The binder covered a patch of a phospholipase D family protein from Burkholderiaceae made up of an exposed strand edge, the loops at either end of it, and the largely hydrophobic surface between that sheet and a neighbouring helix. All structures and binding outcomes described here were computed, not measured.

Target sequence: MLKTIASAKRTIRVSAYVFTSREVARALAQAKARGVDVAVAVDARENLSGPARGASAVALSMLLRVGIPVRTIDAFAIHHDKTVTVDGETVQTGSFNFSAAAARKNSEDVLVLWNCPAIAQAYTAHWQSRWVQGTPYRARGES

Starting minibinder: MIEVEAETSDPRVRRVEAEVKEGPDYITVTVRLYDENGVVITITLRFDKGKGIVILTVTRRKRN

A model of the two together, with the target as the first chain:
């Protein structure tokens, strides 16, 4: 996962179910600092009201602080969408969550397809169809 | 050419094989992860070029 994010030159599009990994958030922030166009879509229920909402707030706030747009999606079932599309030509997908537990202790399977613009465009179009119906995420305590 | 990488956290997996088949209507990526007794995990991604639809399937086989 981090290798794919580190390789980015132009764009990163993330679909996540639960997003609690500060390590992934730092990698995305570093890509933003390099000038990469980063945007993140997450499941609304799991990140706003689920048991992980406190850890999600920390990780997602790291993204907001560097100007990465984050949106929560509840209009469609994200169906545990867990993808990273890089530069319109690389796709990372699999059974993992963007959580510290998934990164360290779970049996997780990751598939990365390099140099596949046709598949990457399909994933980007899918991401975009959900993004346009998403709600901008705001850090807690900003009322 | 599409390049495929696969990783798993399962420490028993000793070998990974990947195959990419690109035809006029579909791209199919198949990854098989093996332990010492055979295939334990099959990951299949099929992309329908006409419809723009991707189907990802993960299948685990019974061990003896």
């Amino acid at each position: 996962m981090l290798k794919t994010i580190a390789s980015a030159k132009r764009t990163i599009r993330v679909s996540a179910y639960v997003f609690t990994s500060r390590e992934v958030a730092r990698a995305l922030a570093q890509a933003k600092a390099r000038g990469v166009d980063v945007a993140v879509a997450v499941d609304a229920r799991e990140n706003l009201s689920g048991p992980a909402r406190g850890a999600s707030a920390v990780a997602l706030s790291m993204l907001l602080r560097v100007g990465i747009p984050v949106r929560t999606i509840d209009a469609f079932a994200i169906h545990h969408d867990k993808t990273v599309t890089v530069d319109g030509e690389t796709v990372q997908t699999g059974s993992f969550n963007f959580s510290a537990a998934a990164a360290r202790k779970n049996s997780e399977d990751v598939l990365v397809l390099w140099n596949c613009p046709a598949i990457a465009q399909a994933y980007t179009a899918h991401w975009q169809s959900r993004w346009v119906q998403g709600t901008p995420y705001r850090a807690r305590g900003e009322s | 050419m599409i390049e495929v990488e696969a990783e798993t956290s399962d420490p028993r997996v000793r070998r990974v094989e990947a195959e990419v088949k690109e035809g006029p209507d579909y791209i199919t990526v198949t990854v098989r992860l093996y332990d010492e007794n055979g295939v334990v995990i099959t990951i299949t991604l099929r992309f329908d070029k006409g419809k723009g639809i991707v189907i990802l399937t993960v299948t685990r086989r019974k061990r003896n």

The binder's first strand paired with the target's edge from Glu108 to Trp114, while its third, fourth and fifth strands lay over target Leu111, Leu113 and the helix. Below, Lys3 and all residues numbered above 90 belong to the target, and the rest to the binder.

Trial 1 was p.Glu3Val/p.Arg60Gln. Glu3 had rested on Trp114 and paired with its backbone, while Arg60 had formed a salt bridge with Asp109. The pair was predicted to be deleterious. Val3 kept both contacts, but Gln60 only grazed Phe98, and Leu45 came off Leu111. The missing salt bridge seemed the likeliest cost.

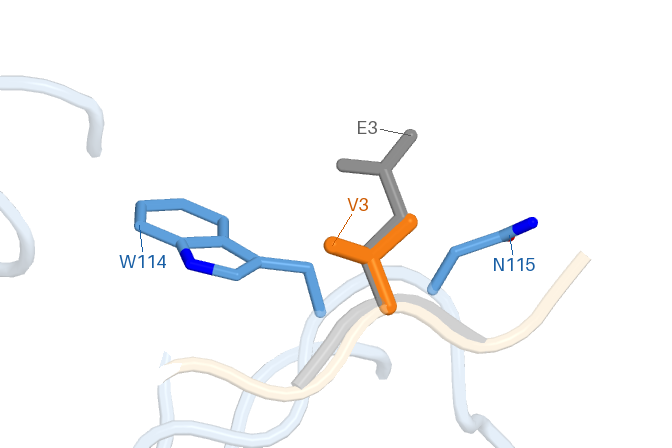
The p.Glu3Val swap beside target Trp114 and Asn115, with the old side chain gray, the new one orange and target residues blue. In every panel, a dashed line is a polar contact in that particular model; some don't hold up in repeat predictions, and the text doesn't count them.

In trial 2, p.Met1Ser/p.Asp10Asn changed loop residues that had brushed Trp114 and Asn115, and Ser107, respectively. The predicted effect was neutral, and the starting design remained the incumbent. The new side chains made the same glancing contacts, as might be expected at the rim.

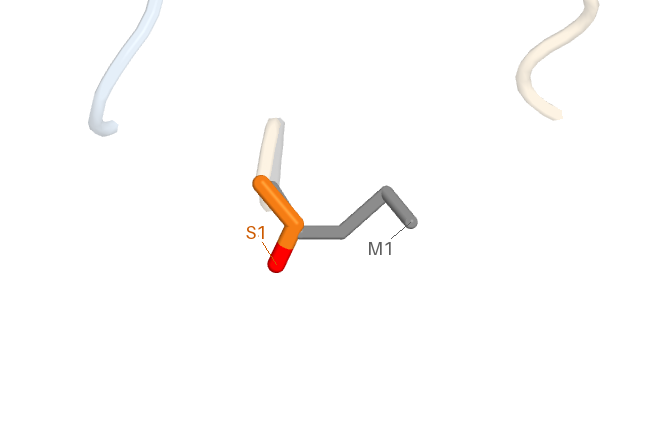
The p.Met1Ser swap, with no target residue near enough to draw.

Trial 3 introduced p.Thr8Ser/p.Ser9Thr. Thr8 had hydrogen-bonded to Asp109; Ser9 had paired with Glu108 and bonded to the main chain of both Asn106 and Glu108. This design was superior by the score and became the incumbent. Ser8 still bonded to Asp109, and Thr9 kept the backbone pairing but not the bond to Asn106. The contacts did not explain the gain.

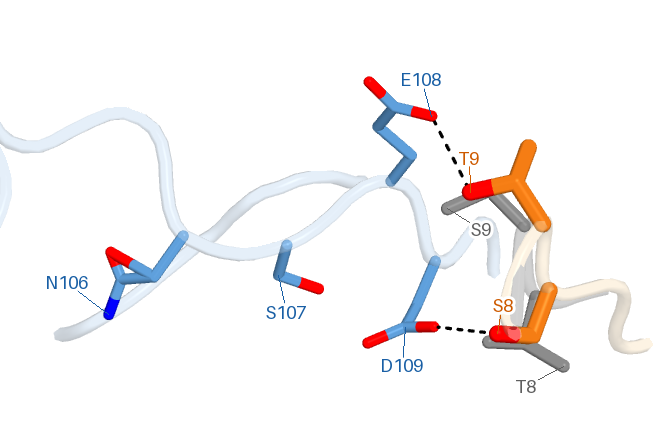
The p.Thr8Ser/p.Ser9Thr swaps alongside target Asn106 to Asp109.

Trial 4, p.Ile27Gln/p.Leu56Trp, replaced residues that had packed against helical Ile119 and against Phe96, respectively. A much weaker binder was expected. Gln27 scarcely reached Ile119, and Trp56 lay on Thr93, Gly94, Ser95 and Leu111 instead of Phe96. An amide may have suited the greasy helix poorly, or the indole may have been too bulky.

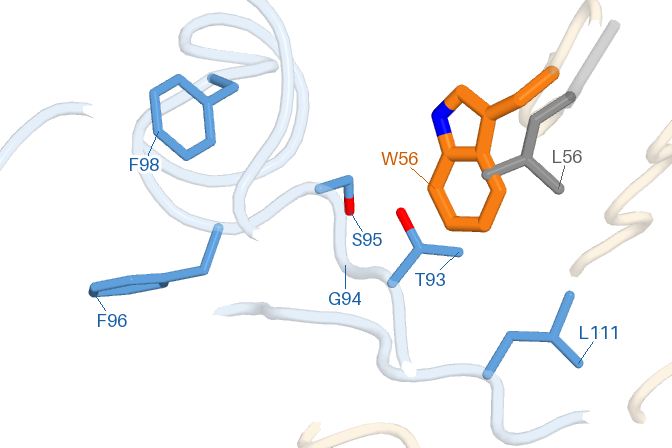
The p.Leu56Trp swap with target Thr93 to Phe96, Phe98 and Leu111.

The pairing strand received p.Val4Tyr/p.Glu5Tyr in trial 5. Val4 had sat on Leu113. Glu5 had paired with Val112, formed a salt bridge with Lys3, and both packed and hydrogen-bonded against Trp114. The swaps were predicted to be very harmful. Tyr4 made only marginal contact; Tyr5 kept the backbone pairing and lay on Val112 and Trp114, but lost both polar side-chain links. Aromatic bulk apparently could not replace them or the valine's fit.

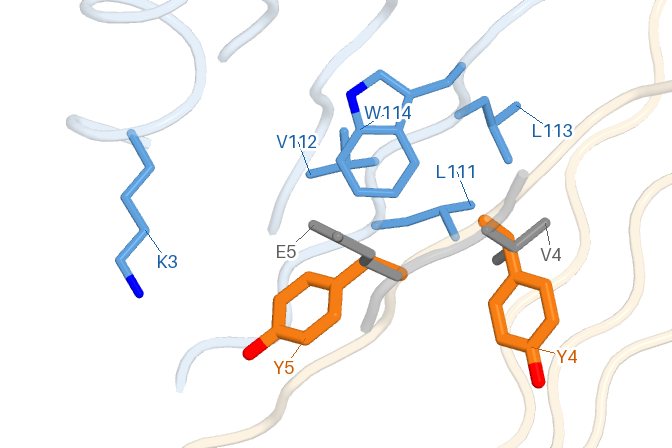
The p.Val4Tyr/p.Glu5Tyr swaps facing target Lys3 and Leu111 to Trp114.

Trial 6 combined p.Glu5Lys/p.Leu56Met, altering the residue that linked Lys3 and Trp114 and the one that leaned on Phe96. It was inferior to the incumbent by the score. Lys5 retained only the backbone bond to Val112, and Met56 lay on Thr93 instead. Placing a positive charge near Lys3, where an acid had been, probably contributed.

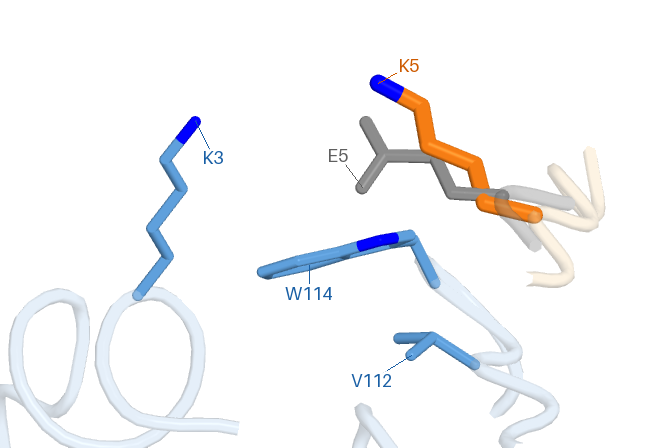
The p.Glu5Lys swap near target Lys3, Val112 and Trp114.

For trial 7, the swaps were p.Ala6Ile/p.Arg60Leu. Ala6 had lightly touched Val110 and Leu111, and Arg60 had held Asp109. The prediction was strongly deleterious. Ile6 gained packing on Leu111, but Leu60 found no stable partner and Glu5 stopped packing on Trp114. Besides the lost charge pair, the larger residue at position 6 may have disturbed the paired strand.

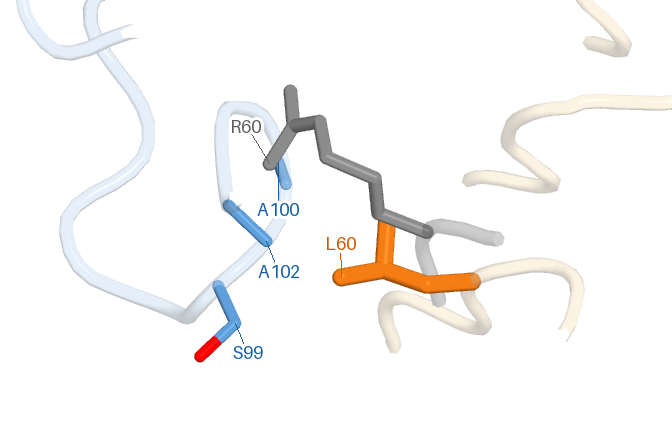
The p.Arg60Leu swap near target Ser99, Ala100 and Ala102, with the old binder overlaid on the new pose.

Trial 8 made p.Ile43Asp/p.Phe47Leu in the fourth strand, where Ile43 had skimmed Asp109 and Leu111, and Phe47 had covered Ala118, Ile119 and Ala122. By the score it was far inferior. No reliable binding mode emerged, so the new contacts were unknown. A carboxylate near Asp109 and a leucine could be unfavorable, as could reduced coverage of the helix.

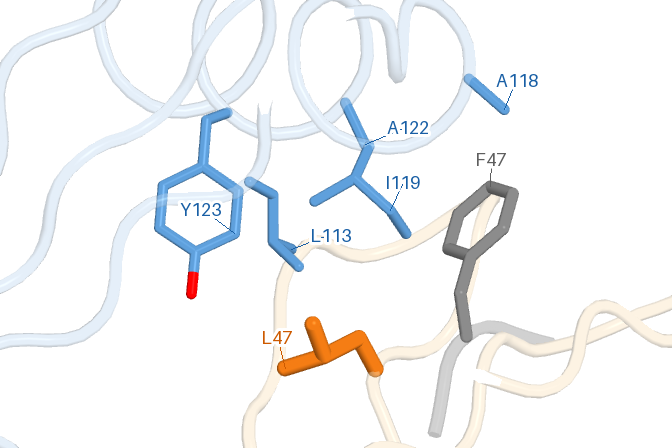
The p.Phe47Leu swap with target Leu113, Ala118, Ile119, Ala122 and Tyr123.

In trial 9, p.Glu7Gln/p.Ile43Trp changed a residue paired with the Val110 backbone and the isoleucine close to Asp109 and Leu111. The variant was expected to be a weaker binder. Gln7 preserved the pairing and Trp43 packed on Phe96 and Leu111, but the binder shifted. Leu33 and Ile41 reached Phe98 and Val29 reached Leu111, while Leu45 left Leu113, Phe47 left Ala122 and the Arg60 salt bridge broke. The indole plausibly levered the sheet out of position.

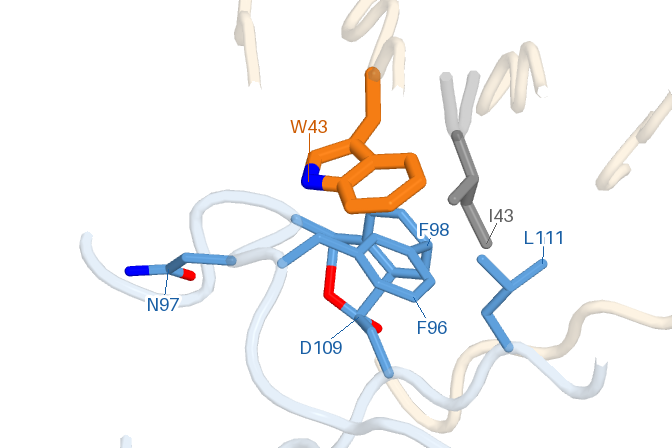
The p.Ile43Trp swap among target Phe96, Asn97, Phe98, Asp109 and Leu111.

Trial 10 tested p.Val58Ser/p.Arg60Leu. Val58 had just reached Phe96 and Asp109, the partner of Arg60. The combination was predicted to be harmful. Ser58 had no lasting contact, Leu60 grazed Phe98 and Ser99, and the binder moved. Asp10 gained a salt bridge with Arg104, though Arg12 also approached that positive charge; Val29 met Leu111 while Leu45 lost Leu113. The fifth strand seemed to have lost its anchor.

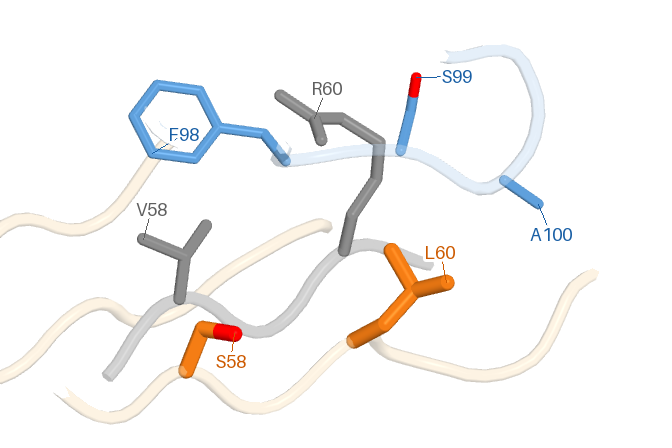
The p.Val58Ser/p.Arg60Leu swaps near target Phe98, Ser99 and Ala100, with the old binder overlaid on the new pose.

With p.Ser8Arg/p.Ile27Trp, trial 11 replaced a hydrogen-bond partner of Asp109 and a packing partner of Ile119. The outcome was predicted to be severely deleterious. The binder could not be placed with confidence. Although arginine might complement the nearby acids, either large side chain could have crowded its site.

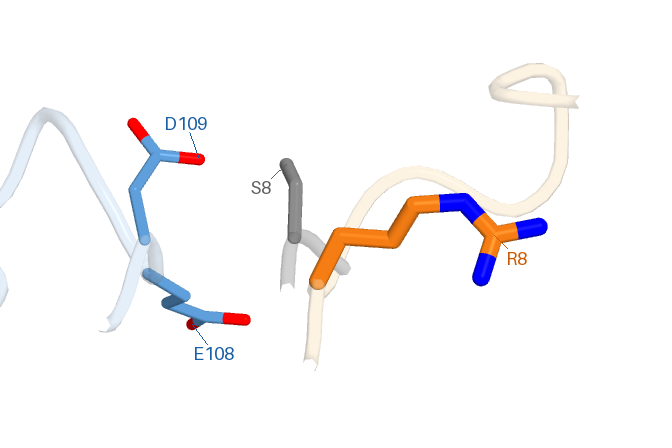
The p.Ser8Arg swap beside target Glu108 and Asp109, with the variant overlaid on the earlier pose.

Trial 12 was p.Leu45Met/p.Phe47Met. In the incumbent, Leu45 had lain across Leu111, Leu113 and Ile119, with Phe47 on the helix beside it. The score marked the variant as inferior. Met45 kept those partners and added Tyr123, whereas Met47 stayed on Ala118 and Ile119 but lost Ala122. Flexible methionines may have filled this surface less well than a branched chain and a flat ring.

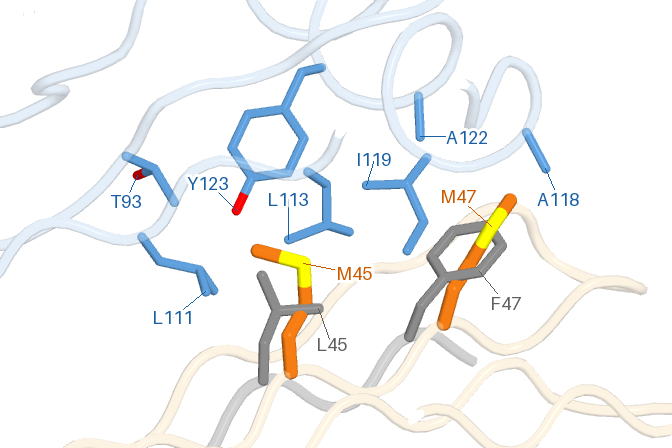
The p.Leu45Met/p.Phe47Met swaps over target Leu111, Leu113, Ala118, Ile119, Ala122 and Tyr123.

In trial 13, p.Ile2Trp/p.Leu56Ser changed the residues resting on Cys116 and Phe96. Much weaker binding was expected. Trp2 packed on Asn115 and Cys116, but Ser56 had no consistent contact. Met1 lost a backbone hydrogen bond to Asn115, and Glu3 and Glu5 ceased packing on Trp114, suggesting that the indole had unsettled this end of the strand.

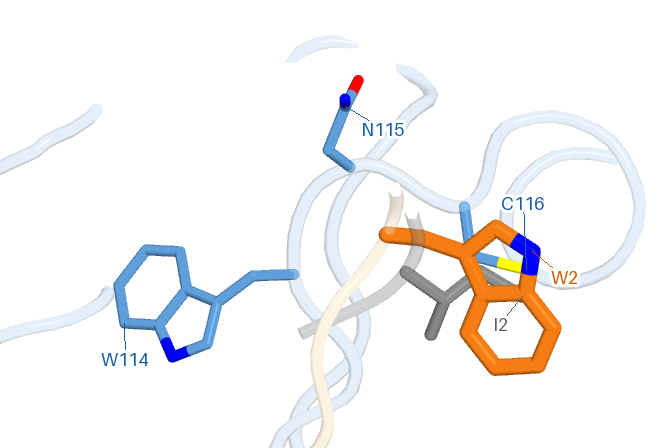
The p.Ile2Trp swap next to target Trp114, Asn115 and Cys116.

Trial 14 brought p.Met1Ser/p.Val58Ile. Met1 had made that backbone bond to Asn115, and Val58 had lain at the fringe of Phe96 and Asp109. Predicted to be beneficial, the pair was carried forward as the new incumbent. Ser1 kept the bond, and Ile58 packed against Asp109. Its extra carbon may have closed a small gap, a reading consistent with Ser1 belonging to a neutral pair in trial 2, though neither swap was tested alone.

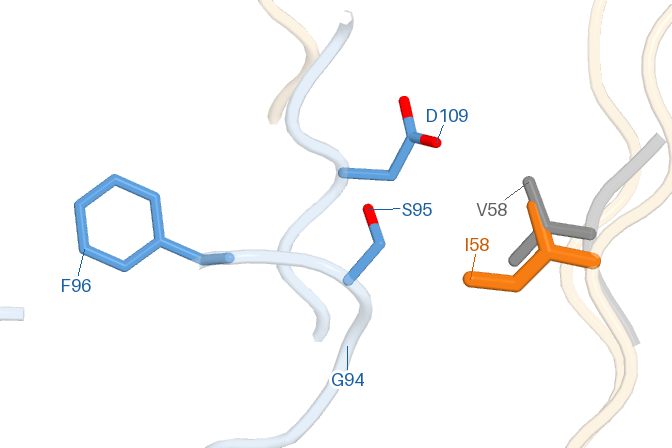
The p.Val58Ile swap with target Gly94, Ser95, Phe96 and Asp109.

Trial 15, p.Glu3Gln/p.Ile41Val, involved the glutamate lying on Trp114 and an isoleucine at the edge of Asp109. It was predicted to be harmless but no improvement, so the incumbent stayed. Both replacements reproduced the old contacts, suggesting that the charge at position 3 mattered little.

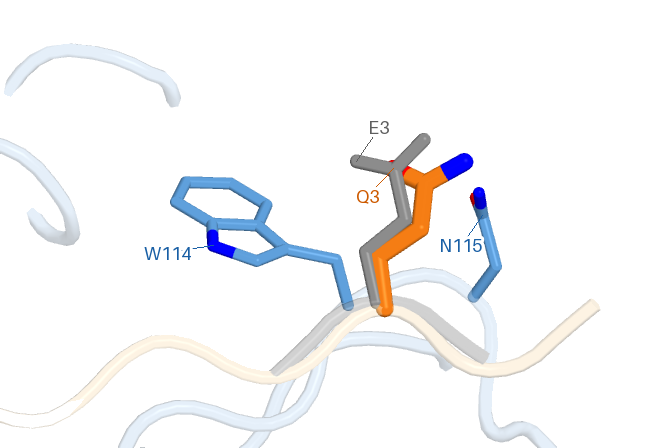
The p.Glu3Gln swap beside target Trp114 and Asn115.

Trial 16 tried p.Glu3Gln/p.Ile43Leu, changing the same Trp114 partner and Ile43, which by then packed on Leu111. The predicted effect was neutral, and neither swap was kept. Gln3 held only its backbone bond, while Leu43 lightly touched Asp109 and Leu111. Replacements of similar size seemed tolerable even with looser packing.

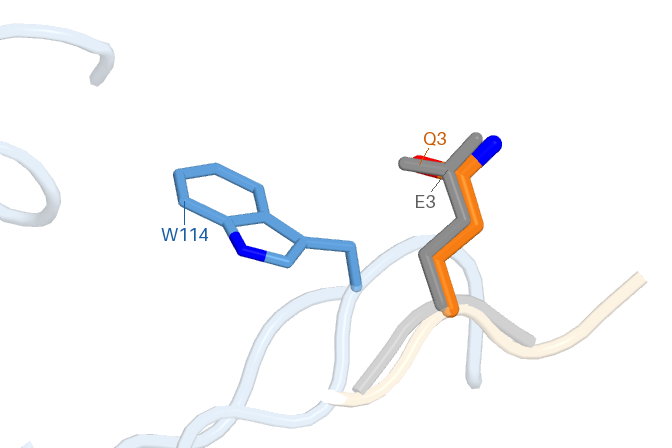
The p.Glu3Gln swap against target Trp114.

In trial 17, the swaps were p.Ile2Thr/p.Val31Trp. Ile2 had packed on Cys116, and Val31 had only brushed Leu111. The design was greatly inferior by the score. Thr2 traded its packing for a hydrogen bond to the Asn115 backbone. Trp31 lay on Leu111 and Leu113 while Leu45 lost Leu111, so the indole may have displaced an existing contact.

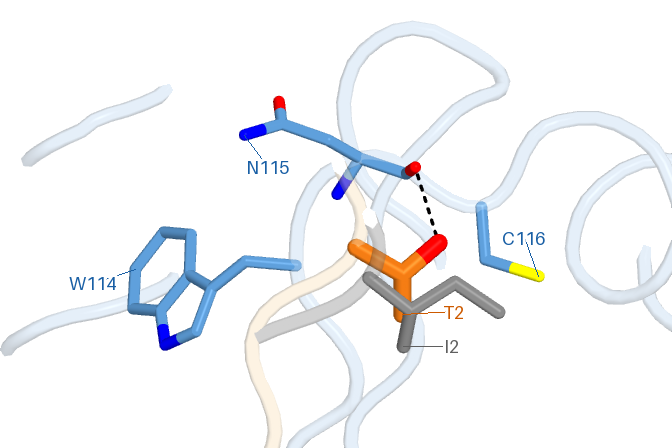
The p.Ile2Thr swap near target Trp114, Asn115 and Cys116.

The best design was therefore that of trial 14, carrying p.Met1Ser/p.Thr8Ser/p.Ser9Thr/p.Val58Ile. It had a confidently modelled interface and was expected to be a much stronger binder than the start.

Final sequence: SIEVEAESTDPRVRRVEAEVKEGPDYITVTVRLYDENGVVITITLRFDKGKGIVILTITRRKRN

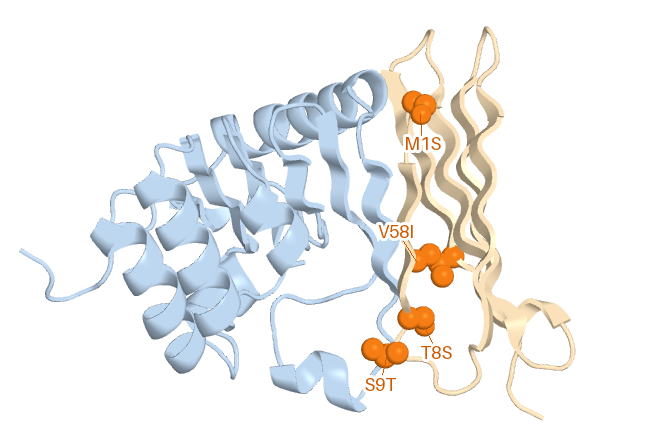
The final complex, with the target pale blue, the binder pale orange and side chains differing from the start shown as orange spheres.

Since every trial changed two residues, preferences at single positions remained inferences. The predictions favored an intact backbone pairing through binder positions 3, 5, 7 and 9, with small hydroxyl side chains at 8 and 9, glutamate at 5 for Lys3 and Trp114, and arginine at 60 for Asp109. They favored medium-sized aliphatic residues at 2, 4, 27, 29, 43, 45, 54 and 56 over the hydrophobic surface, phenylalanine at 47 on the helix, and isoleucine at 58. Positions 1, 3, 10 and 41 tolerated modest changes. The predictions argued against removing either salt bridge, placing polar residues on the hydrophobic patch, or adding bulky aromatics, even when these made new contacts.